Designing a minibinder against the sulfur carrier protein ThiS

A lone phenylalanine, just ahead of a glycine-rich tail, marked one edge of the binding site on the bacterial sulfur carrier protein ThiS. Beside it lay strands bearing small nonpolar side chains, bordered by glutamates and arginines. All structures and outcomes described here were computed predictions, untested by experiment.

The target sequence was: MLRIVINGESREVREGTTVADLVAQLGLRREHVAVELDREIVPRAEHEARVLQDGSTLEIVTFVGGG

The starting binder, 88 residues long, was: SLREEAEALLRELGFSEEERERLRRSLEERREVVRRARRREGGRREARRSAQIFLSHVAAILFERAPDPRAEEEAERVVFAMRRMLLQ

The two are predicted to dock like this:
Amino acid sequence: MLRIVINGESREVREGTTVADLVAQLGLRREHVAVELDREIVPRAEHEARVLQDGSTLEIVTFVGGG
Amino acid sequence: SLREEAEALLRELGFSEEERERLRRSLEERREVVRRARRREGGRREARRSAQIFLSHVAAILFERAPDPRAEEEAERVVFAMRRMLLQ
């Protein structure tokens, strides 16, 4: 298990978890999130490839609205 | 600068000067709300929540106007730059 911080709150995830996996585990829609990992923006196209590391800090903003 | 980047993107996305001024005022007002919350004991969570609410609305507006993935990436930069302004 890795220990990460999401929006200021600690959470544990399995080794090998990607940004895409995390977004899904949080119940968020891929189309409605913006992600910053360790002060680096992770473009949506890279979510499936970006693997989390122990001690990672993530900031996730969800969009409010229709569209 | 963060402010200059945000202004440039807003102009590129077709925001009028009036719209940009309104957003700038809203950002400044939210900044003060966040600062006030942060000073209270146990207020860091409240401050983050307050910033997230504002950022969620801004992100929705920016992404709605962004015509392609490149503009969406620029909108992400602006959102997280605003987040840093609010929480630092």
């Amino acid at each position: 298990m890795l220990r990460i911080v999401i929006n200021g709150e600690s959470r544990e995830v399995r080794e090998g978890t990607t940004v895409a996996d995390l977004v899904a585990q949080l119940g968020l829609r891929r189309e409605h999130v913006a992600v910053e990992l360790d002060r680096e923006i992770v473009p949506r196209a890279e979510h499936e490839a970006r693997v989390l590391q122990d001690g990672s800090t993530l900031e996730i903003v969800t969009f409010v609205g229709g569209g | 600068s963060l402010r200059e980047e945000a202004e440039a993107l807003l102009r590129e996305l077709g925001f009028s000067e009036e719209e940009r001024e309104r957003l700038r005022r809203s950002l400044e007002e939210r900044r003060e709300v966040v600062r006030r919350a942060r000073r209270r004991e146990g207020g860091r969570r409240e401050a983050r929540r307050s910033a997230q609410i504002f950022l969620s609305h801004v992100a929705a507006i920016l992404f709605e106007r962004a015509p392609d993935p490149r503009a969406e990436e620029e909108a992400e930069r602006v959102v997280f730059a605003m987040r840093r302004m609010l929480l630092q």

The binder met the site with its third and fourth helices. Helix 3 ran from target Glu9 past Val61 to that phenylalanine, Phe63, while helix 4 covered target Ala34, Glu36, Ile41 and Glu59. Each trial made one or more replacements in the template, the best design up to that point, and was compared with it.

Trial 1 made Ala60Ser in helix 3, where the alanine only grazed target Phe63 and Val64. Predicted affinity rose, and the variant became the template. The serine hydrogen-bonded to the backbone of Val64, so a steadier contact with this loop probably helped, even though binder Glu76 lost its salt bridge to target Arg44.

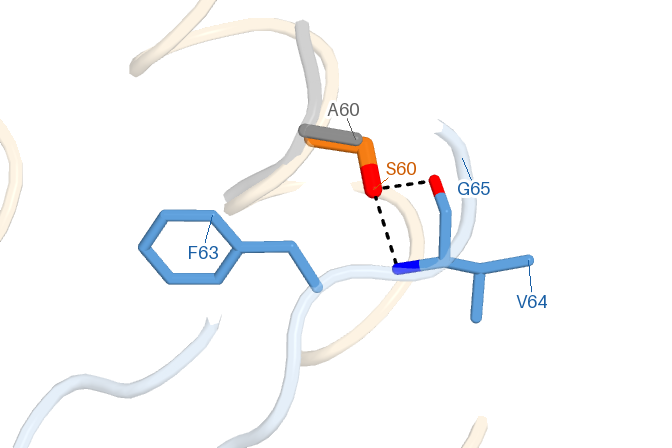
Ala60Ser is shown with the old side chain in gray, the new one in orange, and target Phe63, Val64 and Gly65 in blue. These views use one predicted model apiece and draw its polar contacts as dashes; only those that persist from model to model count as bonds in the text.

Trial 2, Gln52Val, replaced a helix 3 glutamine that hydrogen-bonded to the backbone of target Ile60. Predicted binding was much weaker. Valine found no lasting contact, and binder Leu55 came away from target Val61. A short side chain branched at its beta carbon may have both lacked reach and suited the helix poorly.

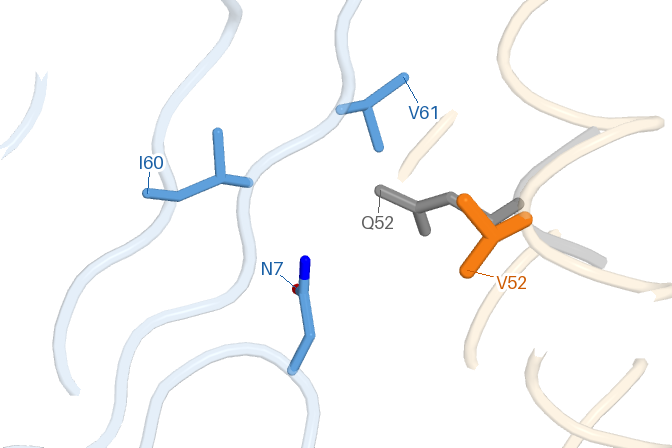
Gln52Val is shown with target Asn7, Ile60 and Val61.

Trial 3 combined Glu73Arg, Arg77Thr and Arg83Leu in helix 4. Glu73 had rested against target Pro43 and Arg77 against target Ile41, while Arg83 lay along target Glu59 and formed a salt bridge with it. Predicted binding was stronger, and all three were carried forward. Arg73 and Thr77 only brushed their neighbors, and Leu83 stayed against Glu59 without the charge pair. Binder Arg48 picked up contact with target Asn7, but the contacts did not clearly explain the gain, and no single replacement could be credited.

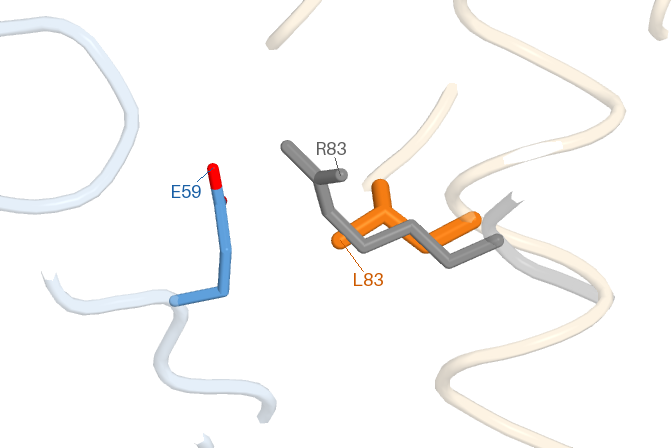
Arg83Leu is shown beside target Glu59.

Trial 4 brought together Arg45Val, Glu72Asp and Val79Leu. Arg45 in helix 3 formed a salt bridge with target Glu9; in helix 4, Glu72 paired with target Arg44 and Val79 touched target Val61. Predicted affinity fell. Asp72 and Leu79 kept those partners, whereas Val45 scarcely reached Glu9. The lost polar contact was a plausible cause, although the other replacements could have contributed.

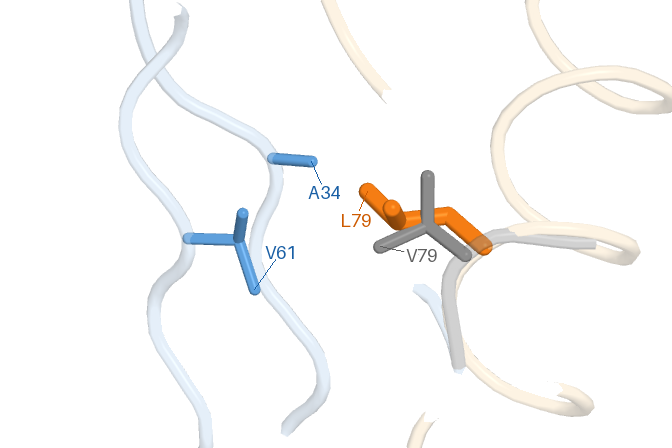
Val79Leu is shown with target Ala34 and Val61.

In trial 5, Leu83Ile exchanged the leucine lying against target Glu59 for its isomer. The result was weaker predicted binding. Isoleucine still touched Glu59, but binder Phe80 lost contact with target Val61. Moving the branch closer to the backbone may have disturbed the packing one helical turn away.

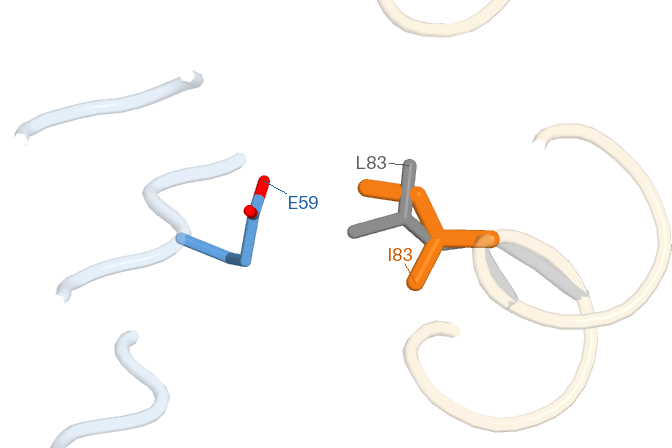
Leu83Ile is shown beside target Glu59.

Trial 6 restored three starting residues through Ser60Ala, Arg73Glu and Leu83Arg. In the template, Ser60 bonded to the backbone of target Val64, Arg73 grazed target Pro43, and Leu83 touched target Glu59. Predicted affinity dropped. The salt bridge to Glu59 and closer contact with Pro43 returned, while the bond to Val64 disappeared. Thr77, the only change left from the start, thus seemed insufficient to account for the earlier gains.

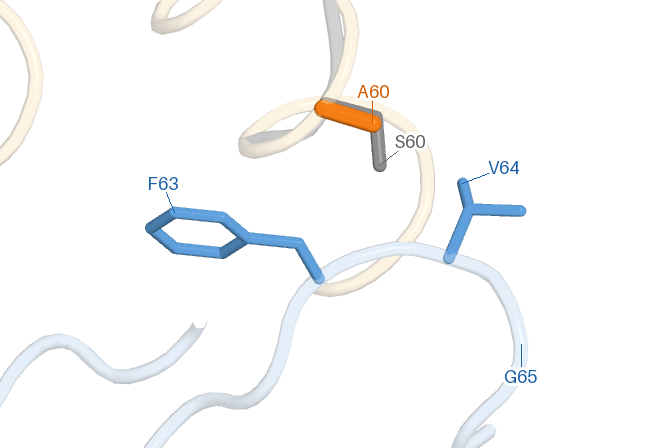
Ser60Ala is shown with target Phe63, Val64 and Gly65.

Trial 7, Leu83Trp, put a large aromatic side chain in place of the leucine against target Glu59. Predicted affinity fell sharply. Tryptophan reached both Glu59 and target Val61, and binder Arg84 gained a hydrogen bond to the backbone of target Arg39. These added contacts did not explain the loss, though the ring may have been too bulky for the space.

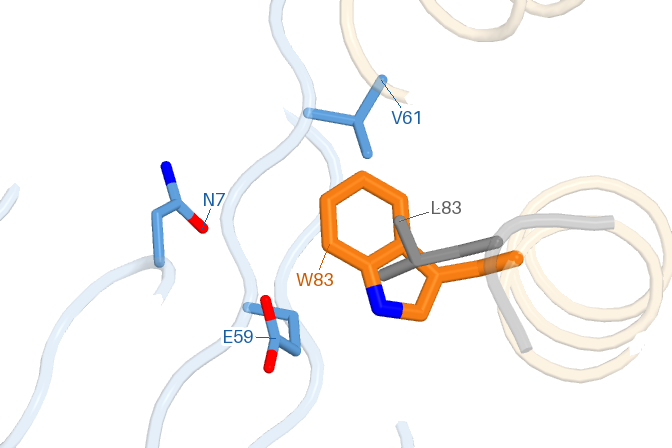
Leu83Trp is shown with target Asn7, Glu59 and Val61.

Trial 8 tested Gln52Leu, in a template where the glutamine now only skimmed target Asn7, Glu59, Ile60 and Val61. Predicted binding was about the same, and Gln52 stayed. Leucine settled against Asn7, while binder Ser56 lost its hydrogen bond to the backbone of target Thr62. A polar group therefore seemed dispensable at position 52, suggesting that valine's shape had been the problem earlier.

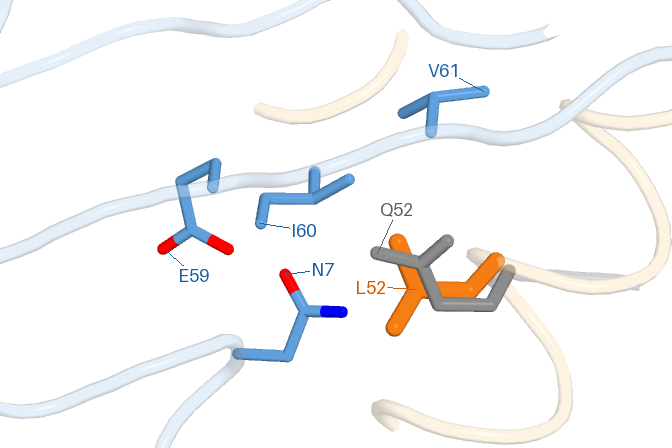
Gln52Leu is shown with target Asn7, Glu59, Ile60 and Val61.

Trial 9 made Ser60Arg, replacing the serine that touched target Val64 and bonded to its backbone. Predicted affinity hardly moved, so the template was kept. Arginine supplied a hydrogen bond to the same backbone, although binder Ser56 again lost its bond to target Thr62. There appeared to be room for a long side chain beside this loop.

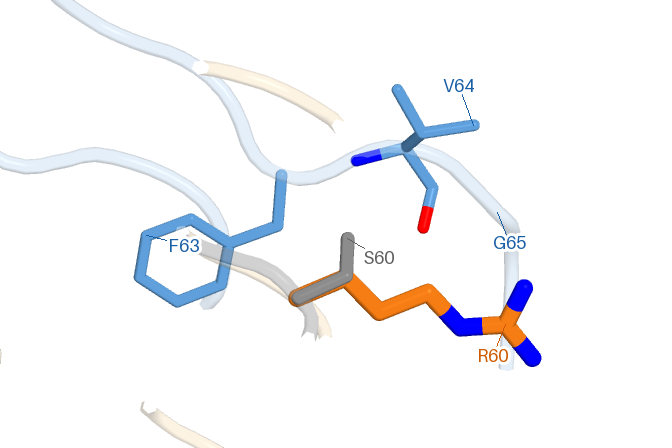
Ser60Arg is shown with target Phe63, Val64 and Gly65.

Trial 10 combined Arg45Asn, Glu72Gln and Val79Lys. The first two old residues formed salt bridges with target Glu9 and Arg44, and the third touched target Val61. Predicted binding was far weaker, and the binder could not be placed reliably on the target. Removing charge pairs while pushing a lysine toward a nonpolar surface could account for this, but the effects could not be separated.

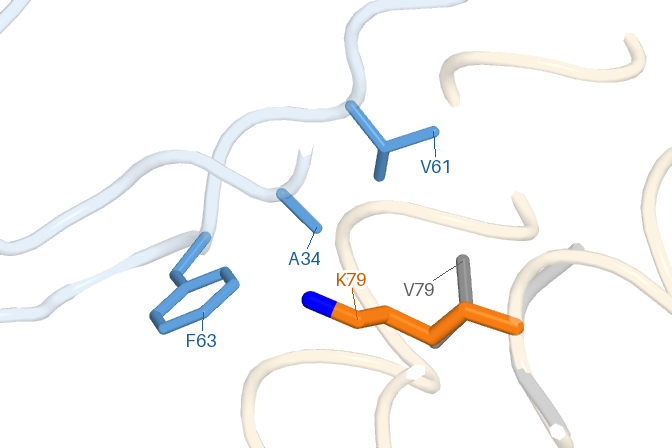
Val79Lys is laid onto the earlier design's pose, with target Ala34, Val61 and Phe63.

Trial 11, Arg45His, changed only the arginine paired with target Glu9. Predicted affinity held roughly steady, and Arg45 remained in the template. Histidine made a hydrogen bond to Glu9, which suggested that a suitable donor could stand in for the salt bridge.

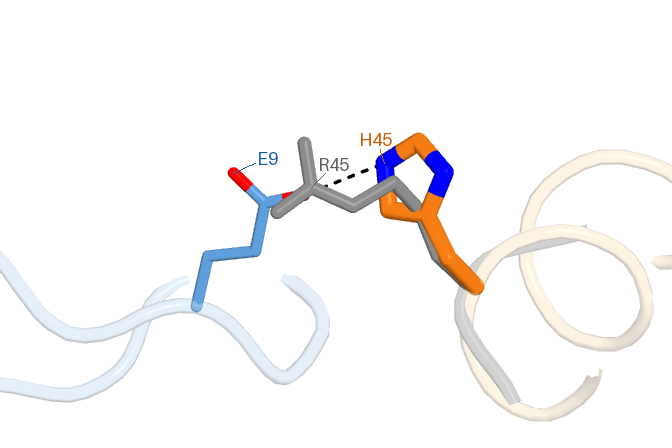
Arg45His is shown beside target Glu9.

Trial 12 made Glu76Leu in helix 4, where the glutamate lay against target Ile41. Predicted affinity rose, and this design became the template. Leucine contacted target Ala34, Ile41 and Pro43, a nonpolar patch that probably favored a hydrocarbon over a carboxylate, which is costly to remove from water. Nearby, binder Glu72 gained contact with Pro43 and a hydrogen bond to the backbone of target Arg44, while binder Phe80 let go of Ile41.

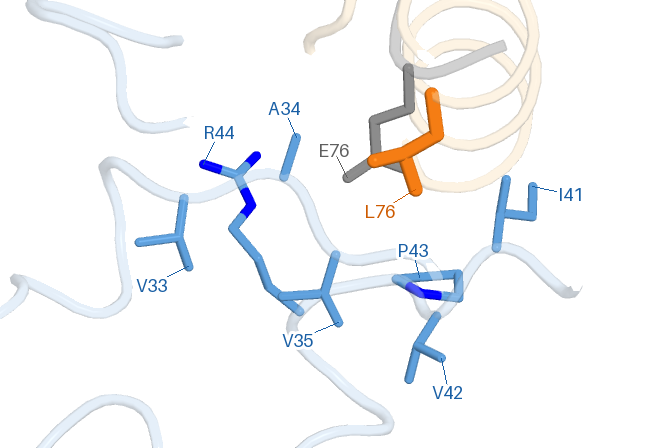
Glu76Leu is shown among target residues including Ala34, Ile41, Pro43 and Arg44.

In trial 13, Ser60Trp replaced the serine bonded to the backbone of target Val64. Predicted binding was essentially unchanged, and serine stayed. Tryptophan spread over target Phe63, Val64 and Gly65, but the bonds from binder positions 56 and 60 to the target backbone were lost. Broader packing may have offset them.

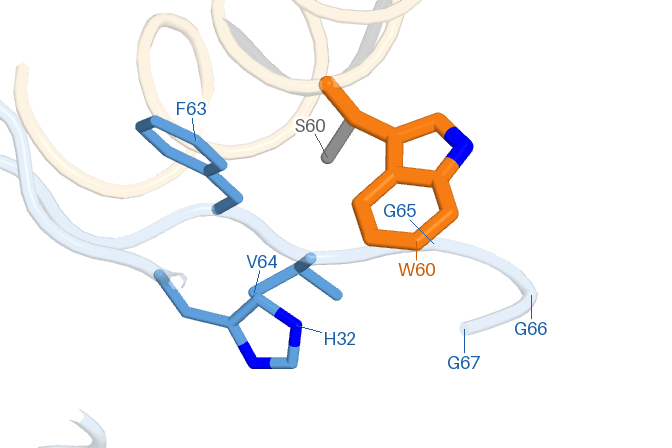
Ser60Trp is shown with target His32 and the tail from Phe63 to Gly67.

Trial 14, Leu55Phe, changed the helix 3 leucine resting on target Val61. Predicted affinity fell steeply. No dependable arrangement of the complex emerged, so the new contacts could not be read. One possibility was that the rigid ring did not fit where the helix crossed the strand.

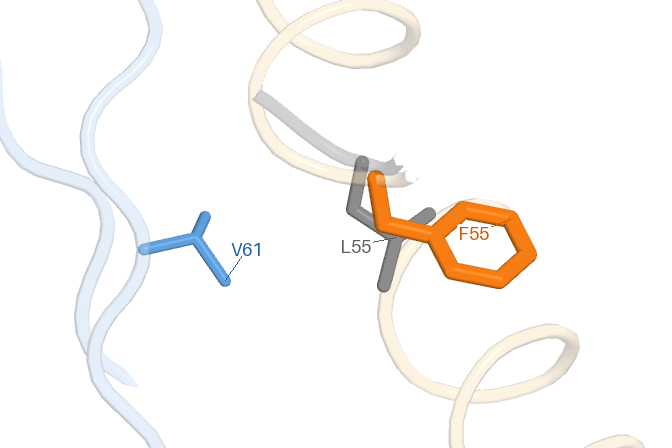
Leu55Phe is shown beside target Val61.

Trial 15 tried Ser60Tyr, again at the serine bonded to target Val64. There was little change in predicted affinity, and the template stood. Like tryptophan, tyrosine lay across target Phe63, Val64 and Gly65, apparently an even trade for the hydrogen bond.

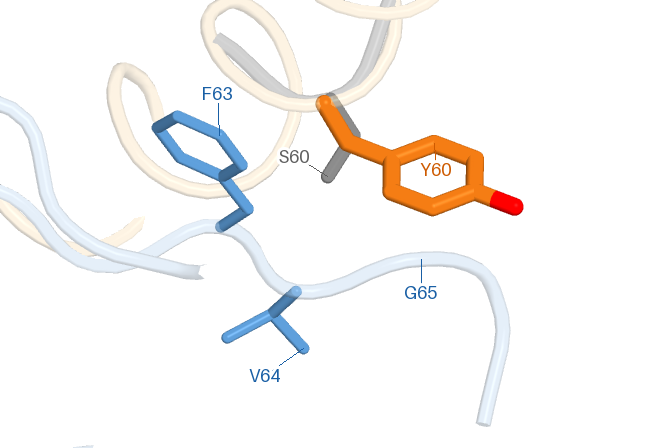
Ser60Tyr is shown with target Phe63, Val64 and Gly65.

Trial 16 made Ser56Met in helix 3, where the serine hydrogen-bonded to the backbone of target Thr62. Predicted binding stayed about level, and the replacement was not kept. Methionine leaned against Thr62 instead, which may have compensated for the missing bond.

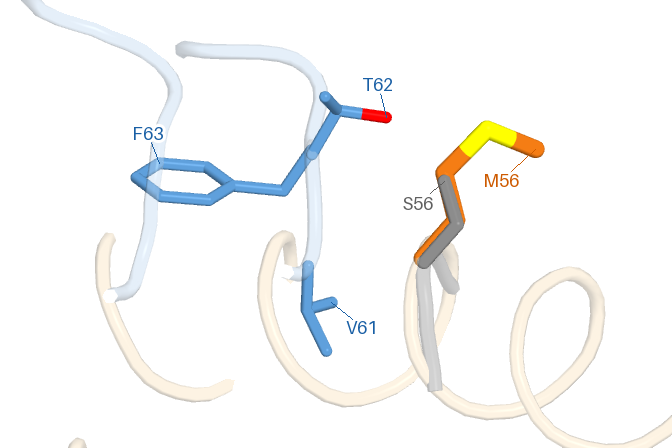
Ser56Met is shown with target Val61, Thr62 and Phe63.

Trial 17, Ser60Glu, put a negative charge in place of the serine bonded to target Val64. Predicted affinity was much the same, leaving the template as it was. Glutamate touched Val64 without the hydrogen bond. Every residue that matched serine here made a steadier contact with Val64 than alanine had, so that contact may have mattered more than its chemistry.

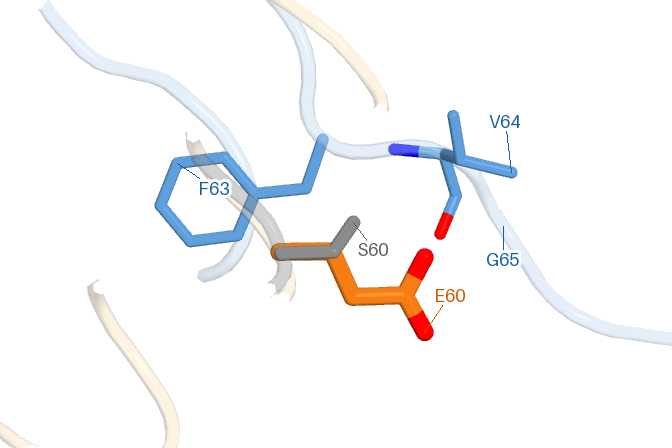
Ser60Glu is shown with target Phe63, Val64 and Gly65.

Trial 18 joined Leu55Gly, Ala59Leu and Arg73His. In helix 3, Leu55 touched target Val61 and Ala59 touched target Phe63. Arg73 by now lay along target Ile41 and Pro43 and formed a salt bridge with target Glu46. Predicted binding became much weaker. Gly55 hardly met Val61, Leu59 reached target Ala34 and Val61 through Phe63, and His73 kept only Ile41. A cavity or a less stable helix at the glycine, crowding by the leucine, and the lost charge pair were all possible causes.

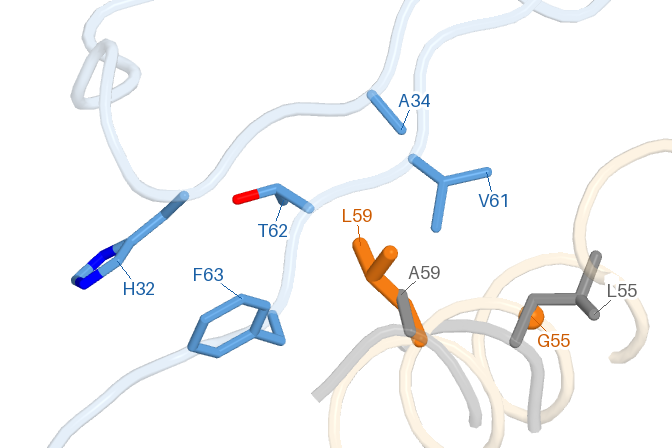
Ala59Leu and Leu55Gly are shown with target His32, Ala34, Val61, Thr62 and Phe63.

Trial 19 combined Arg45Lys, Gln52Arg and Phe80Val. Arg45 paired with target Glu9, Gln52 lightly touched target Asn7 and the strand around Ile60, and Phe80 in helix 4 spanned target Ala34, Val35, Glu36, Glu59 and Val61. The fall in predicted affinity was large. Lys45 kept the salt bridge and Arg52 hydrogen-bonded to Asn7 and the Ile60 backbone, but Val80 reached only target Glu36 and Ile41. Loss of the broad ring was a likely contributor, although it was never tested alone.

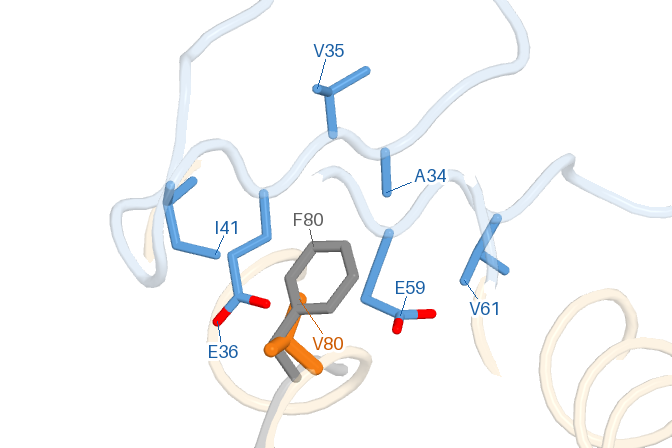
Phe80Val is shown with target Ala34, Val35, Glu36, Ile41, Glu59 and Val61.

The best design overall came from trial 12. It carried Ala60Ser, Glu73Arg, Glu76Leu, Arg77Thr and Arg83Leu, its interface was modelled with confidence, and its predicted binding was far stronger than that of the starting binder.

Its sequence was: SLREEAEALLRELGFSEEERERLRRSLEERREVVRRARRREGGRREARRSAQIFLSHVASILFERAPDPRAEREALTVVFAMLRMLLQ

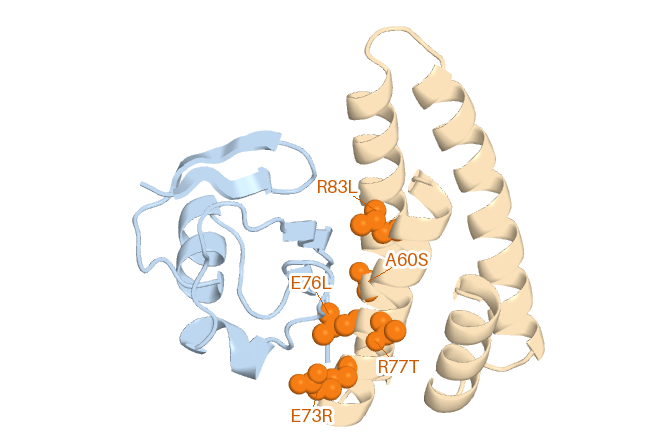
The final complex is shown with the target in pale blue, the binder in pale orange, and side chains that differ from the start as orange spheres.

For this target, the predictions favored a closely fitted nonpolar center: binder Leu55 and Val79 on target Val61, binder Phe80 across the strands, and binder Leu76 on target Ala34, Ile41 and Pro43. At binder position 83, leucine was preferred to isoleucine or tryptophan. Around this center, the favored design paired binder Arg45, Arg48, Glu72, Arg73 and Arg84 with target Glu9, Glu59, Arg44, Glu46 and Glu36, respectively, although only position 45 was tested alone and histidine served about as well there. Binder position 60 accepted varied side chains that reached target Val64, position 56 took serine or methionine, and position 52 took glutamine or leucine. The predictions argued against large aromatic rings at binder positions 55 and 83, and against beta-branched residues at 52 and 83. With less certainty, because the replacements came in groups, they also argued against shrinking Leu55 or Phe80, enlarging Ala59, placing a charge at 79, or stripping polar partners from the rim.